Researcher: The target is a bacterial protein with a YgjP-like metallopeptidase domain: MLNAVTKKSIAYWDDADDLRWAVRHWASKINVNLAEIHLRLMTQKWASISTRGRLTLNTELLEVPRHLGEYVIVHELVHLLVPNHGKVFKSFMSAYMPDWEVCDDALKDYVAIAR

The starting binder is a nanobody: QVQLQESGGGLVQAGGSLRLSCAASERILSLRPVGWFRQGPGKEREFAAAILMRLGTTYYADSVKGRFTISRDNDKNTVYLQMNSLKPDDTAVYYCAASRPILLGRYYLPELYDYWGQGTQVTVSS

In silico complex, binder last:
Amino acid sequence: MLNAVTKKSIAYWDDADDLRWAVRHWASKINVNLAEIHLRLMTQKWASISTRGRLTLNTELLEVPRHLGEYVIVHELVHLLVPNHGKVFKSFMSAYMPDWEVCDDALKDYVAIAR
Amino acid sequence: QVQLQESGGGLVQAGGSLRLSCAASERILSLRPVGWFRQGPGKEREFAAAILMRLGTTYYADSVKGRFTISRDNDKNTVYLQMNSLKPDDTAVYYCAASRPILLGRYYLPELYDYWGQGTQVTVSS
Repeated sequence: MLNAVTKKSIAYWDDADDLRWAVRHWASKINVNLAEIHLRLMTQKWASISTRGRLTLNTELLEVPRHLGEYVIVHELVHLLVPNHGKVFKSFMSAYMPDWEVCDDALKDYVAIAR
Repeated sequence: QVQLQESGGGLVQAGGSLRLSCAASERILSLRPVGWFRQGPGKEREFAAAILMRLGTTYYADSVKGRFTISRDNDKNTVYLQMNSLKPDDTAVYYCAASRPILLGRYYLPELYDYWGQGTQVTVSS
């Protein structure tokens, strides 16, 4: 649980350009090439990436804490290296983002569950 | 529990304007989103507009786009719906609604909103 009483403030996104910059930053760190970066409102998903490197991010990521949005970015970029969610995928995630499982759990709390 | 109270409804002639307000009992920055729904006589409840409270991103139903403007004042814990160029077809009970979780583009689905106001009547005479 994030708590202002502990003097840690949650960083948020300033705008869409902030999100685009983070994508380029992480693509460089992971050493993958992106063909396109698209921001649009998406239904029922945070992001998608094609095998050719077309990344689409849900603009609603701007409403979640920065670190959780970075988790989504890293998750999609690692799919350019590993297409499924097996042990290799999890190893890459742990290497780039050691707390990725905590981020995944926290992100689920941000989404309404269909009734 | 978030309590929402609408105000600003009334009778207006076609072509006129009204501003609805939705006051929240809690800080509205925790709501993602706040929206307006309406239910006209003999019609199903339908989405009108929504706003995401942190950056002010807005969404509109096609039937009101260009005529209605949703806005917020985070310091007053209030969301507004400015309704211009009103038509008799805009006659409805208008409901303010809110969700704490993000809706992932499903802002038009009333079943995903957990908190609702009691509604305010808007009547547009010809």

Numbering each chain sequentially, how does the nanobody sit?

Modeller: Its CDR3 lies between two target loops. Binder I102 packs against target W46, E60, E63 and Y110 and forms backbone hydrogen bonds with Y110 and A112, while binder L104 lies along target Q44 to W46. CDR2 reaches target Y12, L41, L62 and E63. All structures and outcomes here are computed predictions, untested by experiment.

Researcher: The first trial edits the binder with R32V/L52F/I102P/E111Q. What happens?

Modeller: It is predicted to destabilize the complex severely, leaving no reliable pose. Proline lacks a backbone NH, so it may disrupt binder I102's pairing with the target, though any of these edits could contribute.

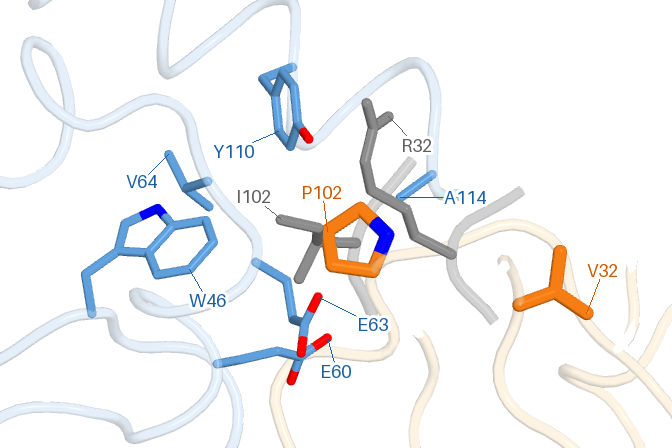
I102P and R32V near target W46, E63 and Y110, with old side chains gray, new ones orange and target residues blue. These views use one predicted model apiece and draw its polar contacts as dashes; the text follows the consensus of the predictions, so the two can differ.

Researcher: What about L55R/T57R in CDR2?

Modeller: This is predicted to weaken binding, and the pose becomes uncertain. Binder L55 rests on target L62, while T57 has no steady partner. Two long arginines may fit poorly despite the acidic target residues nearby.

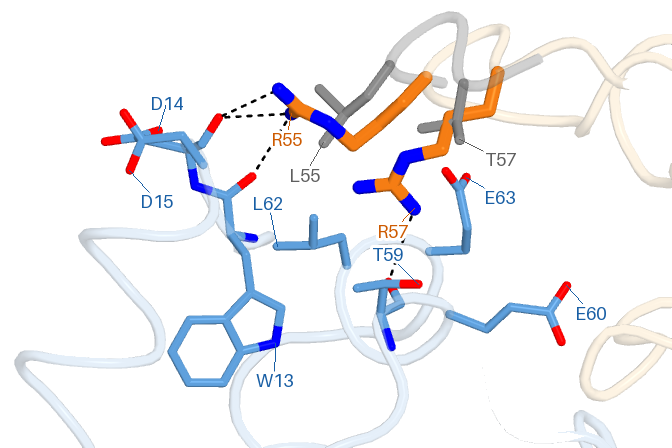
L55R and T57R near target D14, T59, L62 and E63.

Researcher: And Y113F/D114I?

Modeller: The pair is expected to reduce affinity sharply. Neither binder residue touches the target steadily, so contacts don't explain it. They might instead support CDR3's shape.

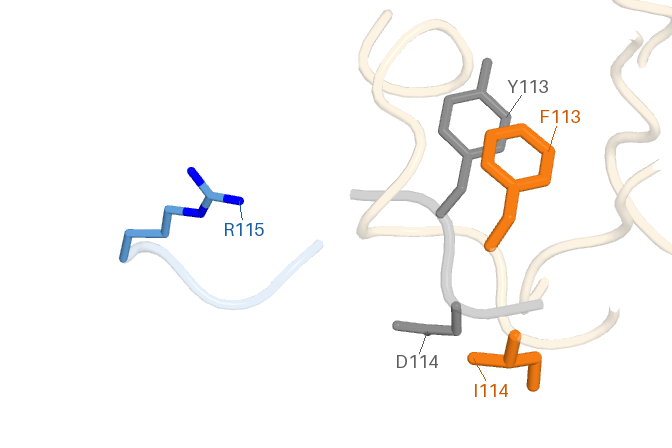
Y113F and D114I with target R115.

Researcher: How does R32Y/R106D fare?

Modeller: It is predicted to be very damaging, with no dependable placement. In CDR1, binder R32 leans on target Y110, while CDR3's R106 touches target Q44 and hydrogen-bonds to A112's backbone. A short, negative aspartate is unlikely to replace that donor.

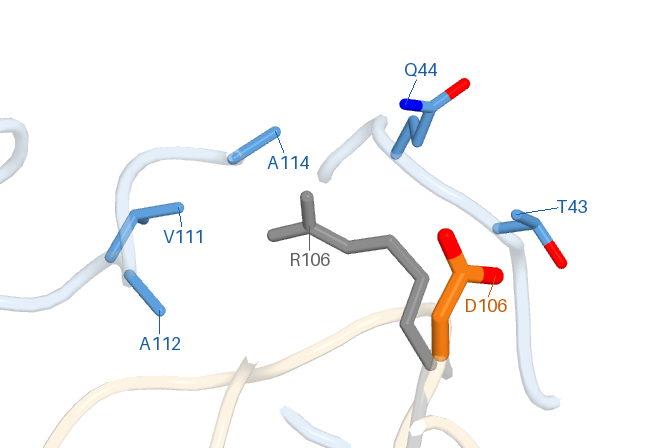
R106D, overlaid on the earlier pose, near target Q44 and A112.

Researcher: What does L52H/R106I do?

Modeller: It is predicted to weaken binding greatly. Isoleucine's side chain cannot hydrogen-bond to target A112, and histidine puts a ring where binder L52 meets target E63. Either could explain why the pose becomes unreliable.

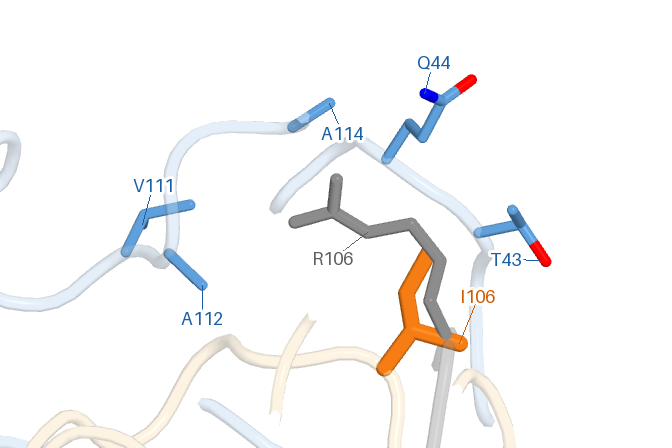
R106I, overlaid on the earlier pose, near target Q44 and A112.

Researcher: And R54Y/Y59V?

Modeller: These are predicted to destabilize the complex badly, with no clear pose. Binder R54 packs on target Y12 and hydrogen-bonds to the backbones of W13 and L62, which tyrosine probably cannot mimic. Valine may also fall short of target L41, which binder Y59 covers.

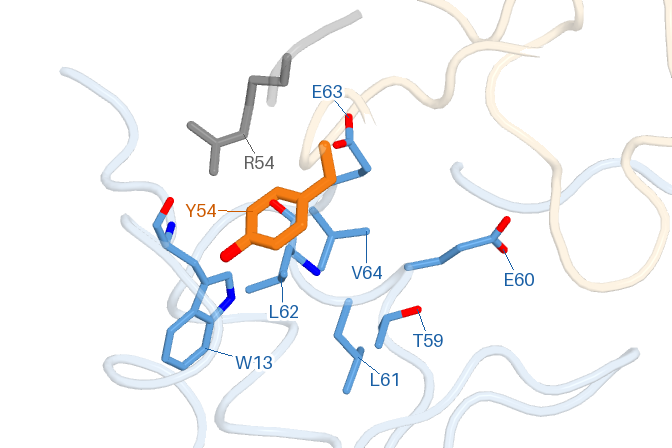
R54Y, overlaid on the earlier pose, near target W13, L62 and E63.

Researcher: What comes of L52G/Y108D?

Modeller: It is predicted to strengthen binding and becomes the parent sequence, the base for further edits. Binder G52 only grazes target E63, which binder L55 now touches. Binder R100 takes over P101's contacts with target V111 and A112, and binder R32 leaves target Y110. Removing bulk at 52 may let the loops resettle, though Y108D, without steady target contact, could also matter.

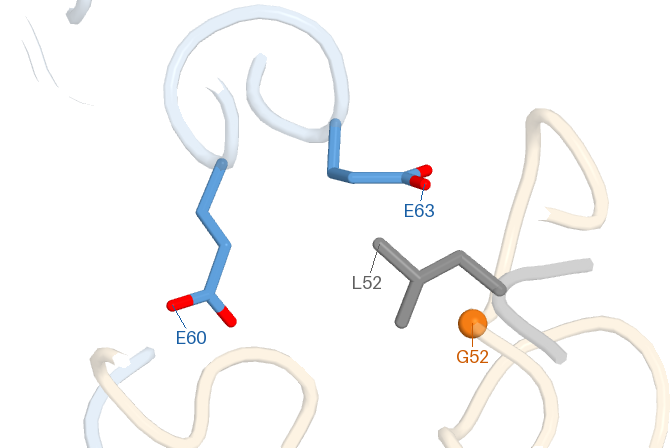
L52G beside target E60 and E63.

Researcher: Next, R54F/Y59F/L104W/G105N?

Modeller: The set is expected to reduce affinity drastically, and no trustworthy pose remains. Phenylalanine removes binder R54's side-chain hydrogen bonds. Binder L104 and G105 both bond to target E60 through their backbones, so larger residues may crowd that close approach.

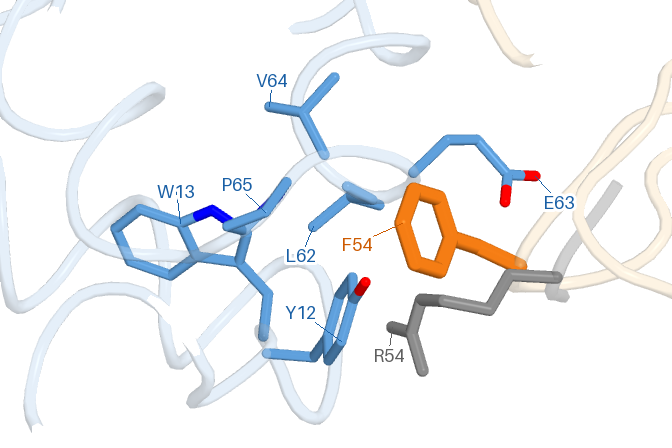
R54F, overlaid on the earlier pose, near target Y12, W13 and L62.

Researcher: How about M53I/P101R?

Modeller: This is predicted to be advantageous and is carried forward. Where proline touches only target Y110, binder R101 spans Y110, V111 and A112, plausibly thanks to its length. Binder R32 regains target Y110 and bonds to E63's backbone, although binder positions 53, 54 and 55 lose contacts with E63.

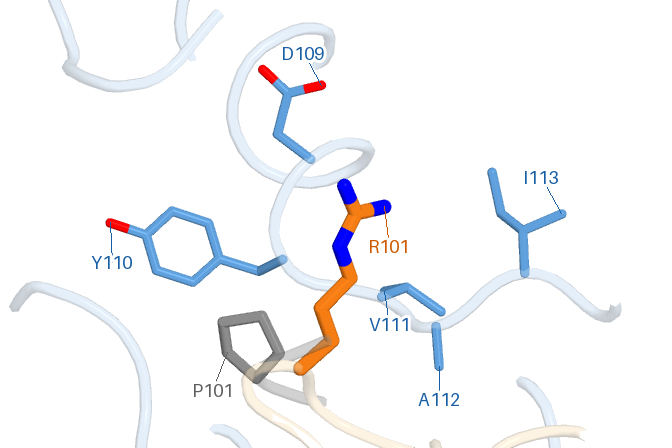
P101R beside target Y110, V111 and A112.

Researcher: And S99R/I102P/G105Q/R106N?

Modeller: Together they are predicted to be highly damaging, leaving the placement unresolved. Binder S99 has no steady contact, but the other edits threaten CDR3's hydrogen bonds with target E60, Y110 and A112. Their separate effects are unknown.

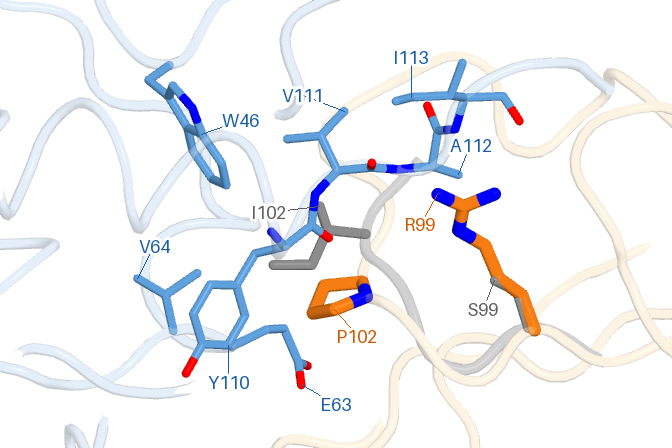
I102P and S99R, overlaid on the earlier pose, near target W46, Y110 and A112.

Researcher: What is the outcome of R32A/V34M/L55S/T57I?

Modeller: It is predicted to stabilize the complex, giving a new parent sequence. Binder S55 still touches target L62 and adds side-chain and backbone hydrogen bonds to E63, whose carboxylate suits a hydroxyl partner. Binder I57 gains packing on target T59, and binder R54's backbone bonds to E63 again. These gains may offset the arginine contacts lost at 32. Binder M34 has no steady target contact.

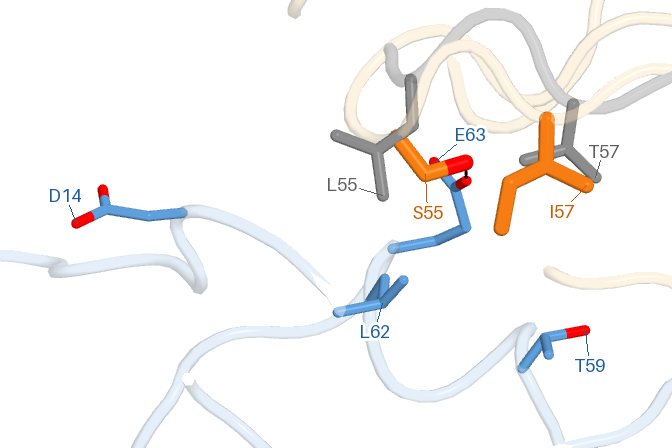
L55S and T57I beside target T59, L62 and E63.

Researcher: And L31F/Y107L?

Modeller: The pair is expected to enhance affinity, and both edits are kept. Binder L107 retains the nonpolar contact with target L41 but gives up tyrosine's packing and hydrogen bond with E60. Meanwhile, binder I53's backbone bonds to target E63, and binder Y59 to target T59, suggesting that CDR2 seats better. Binder F31 stays off the target, so its share is unclear.

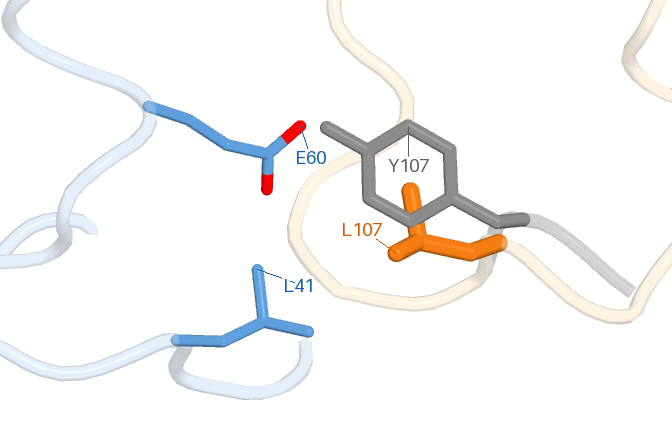
Y107L beside target L41 and E60.

Researcher: What does A32G/R101G do?

Modeller: It is predicted to weaken binding severely, with no reliable pose. Binder A32 hardly meets the target, so the likelier cause is stripping away R101's side chain, which covers target Y110 to A112. Two glycines may also loosen the loops.

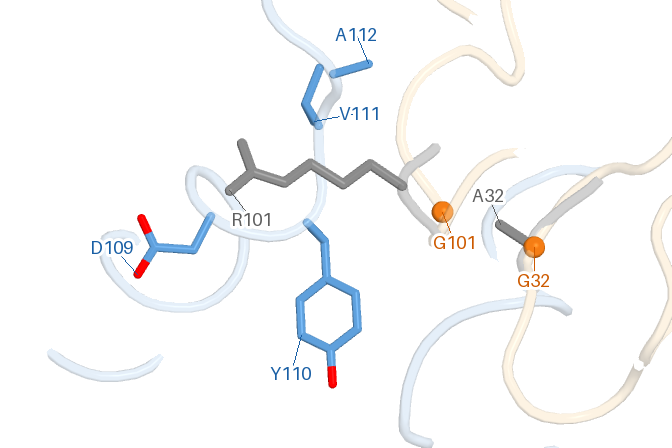
R101G and A32G, overlaid on the earlier pose, near target Y110, V111 and A112.

Researcher: How does I57S/L112R fare?

Modeller: It is predicted to destabilize the complex greatly, and the placement becomes doubtful. Binder I57 packs on target T59, and binder L112 on target A112 and A114. Polar replacements probably suit these small hydrophobic contacts poorly.

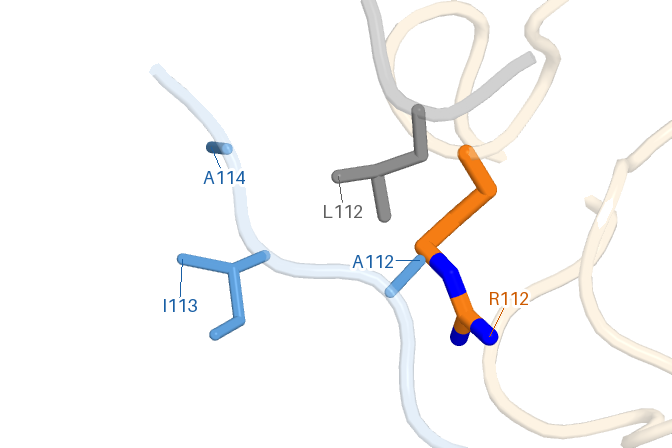
L112R, overlaid on the earlier pose, near target A112 and A114.

Researcher: What about I53A/R101K?

Modeller: A large reduction in affinity is expected. Binder K101 touches target D109 instead of Y110 to A112, binder A53 loses the backbone bond to target E63, and binder I57 leaves target T59. Positive charge at 101 seems insufficient by itself, though I53A may share the blame.

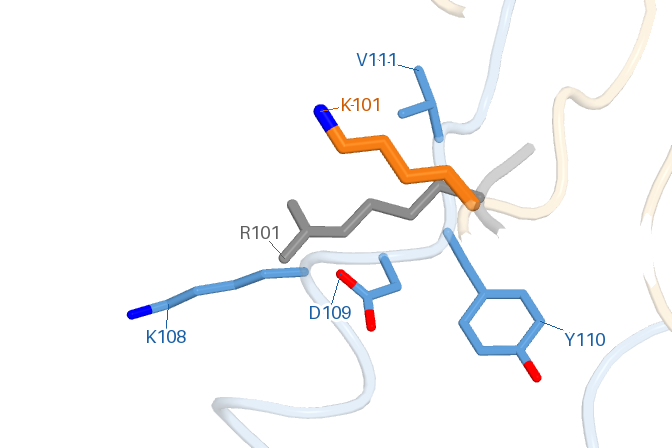
R101K, with the old binder overlaid on the new pose, near target D109, Y110 and V111.

Researcher: And A32E/I102Y?

Modeller: This is predicted to be severely damaging, with no convincing pose. Tyrosine may be too large for binder I102's niche among target W46, V64 and Y110, and glutamate at 32 could repel target E63.

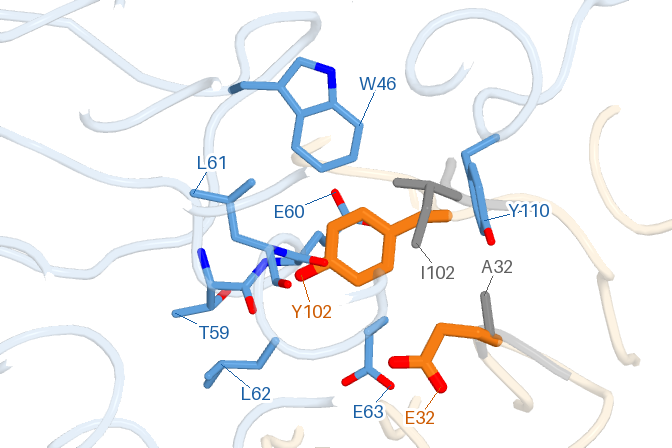
I102Y and A32E, overlaid on the earlier pose, near target W46, E63 and Y110.

Researcher: What comes of A32Y/Y59M/I102L/L112F?

Modeller: Binding is predicted to weaken greatly, and the pose is uncertain. Methionine cannot reproduce binder Y59's hydroxyl bond to target T59, leucine changes the branching at 102, and rings add bulk at binder 32 and 112. No single cause stands out.

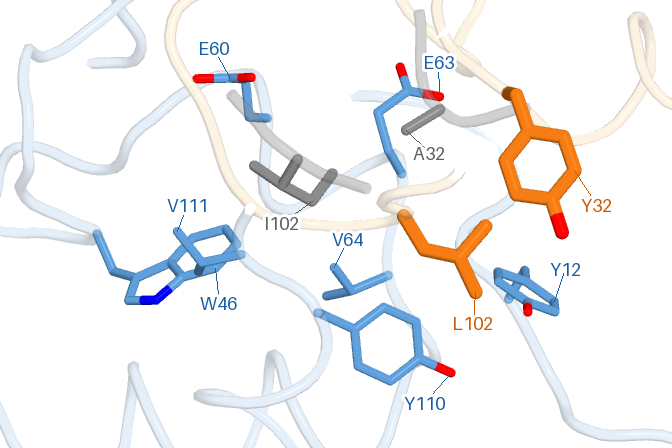
I102L and A32Y, overlaid on the earlier pose, near target W46, E63 and Y110.

Researcher: Which design is best overall?

Modeller: The one combining L31F/R32A/V34M/L52G/M53I/L55S/T57I/P101R/Y107L/Y108D, which has a confidently modelled interface and is predicted to bind far more strongly than the start: QVQLQESGGGLVQAGGSLRLSCAASERILSFAPMGWFRQGPGKEREFAAAIGIRSGITYYADSVKGRFTISRDNDKNTVYLQMNSLKPDDTAVYYCAASRRILLGRLDLPELYDYWGQGTQVTVSS

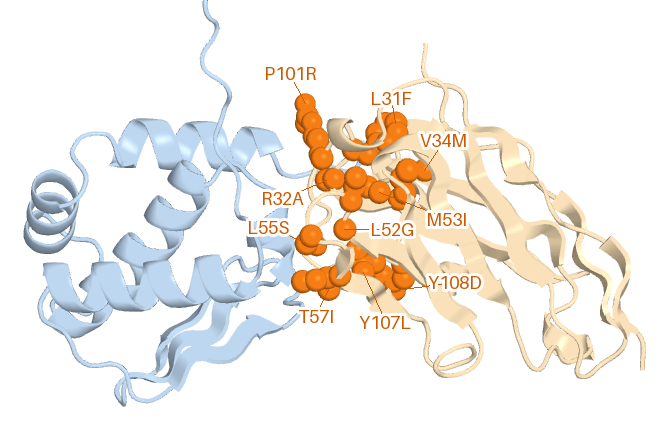
The final complex, with the target pale blue, the binder pale orange and side chains that differ from the start as orange spheres.

Researcher: So what does this target want from a binder?

Modeller: The predictions favor a CDR3 that pairs backbone to backbone with the target's loops. Binder I102 and L104 supply aliphatic packing around target W46, G105 allows a close approach to E60, and arginines at 101 and 106 reach the stretch from target Y110 to A112. Leucines at binder 107 and 112 cover target L41 and A112/A114, respectively.

In CDR2, they favor glycine at 52, arginine at 54 against target Y12, and serine at 55, which joins the backbones of 53 and 54 in bonding to target E63. Binder I57 and Y59 meet target T59.

They disfavor rings at binder 52 and 54, larger residues at 105, a charge at 112, and replacing R101, I102 or R106. Every trial combines edits, so each preference remains an inference.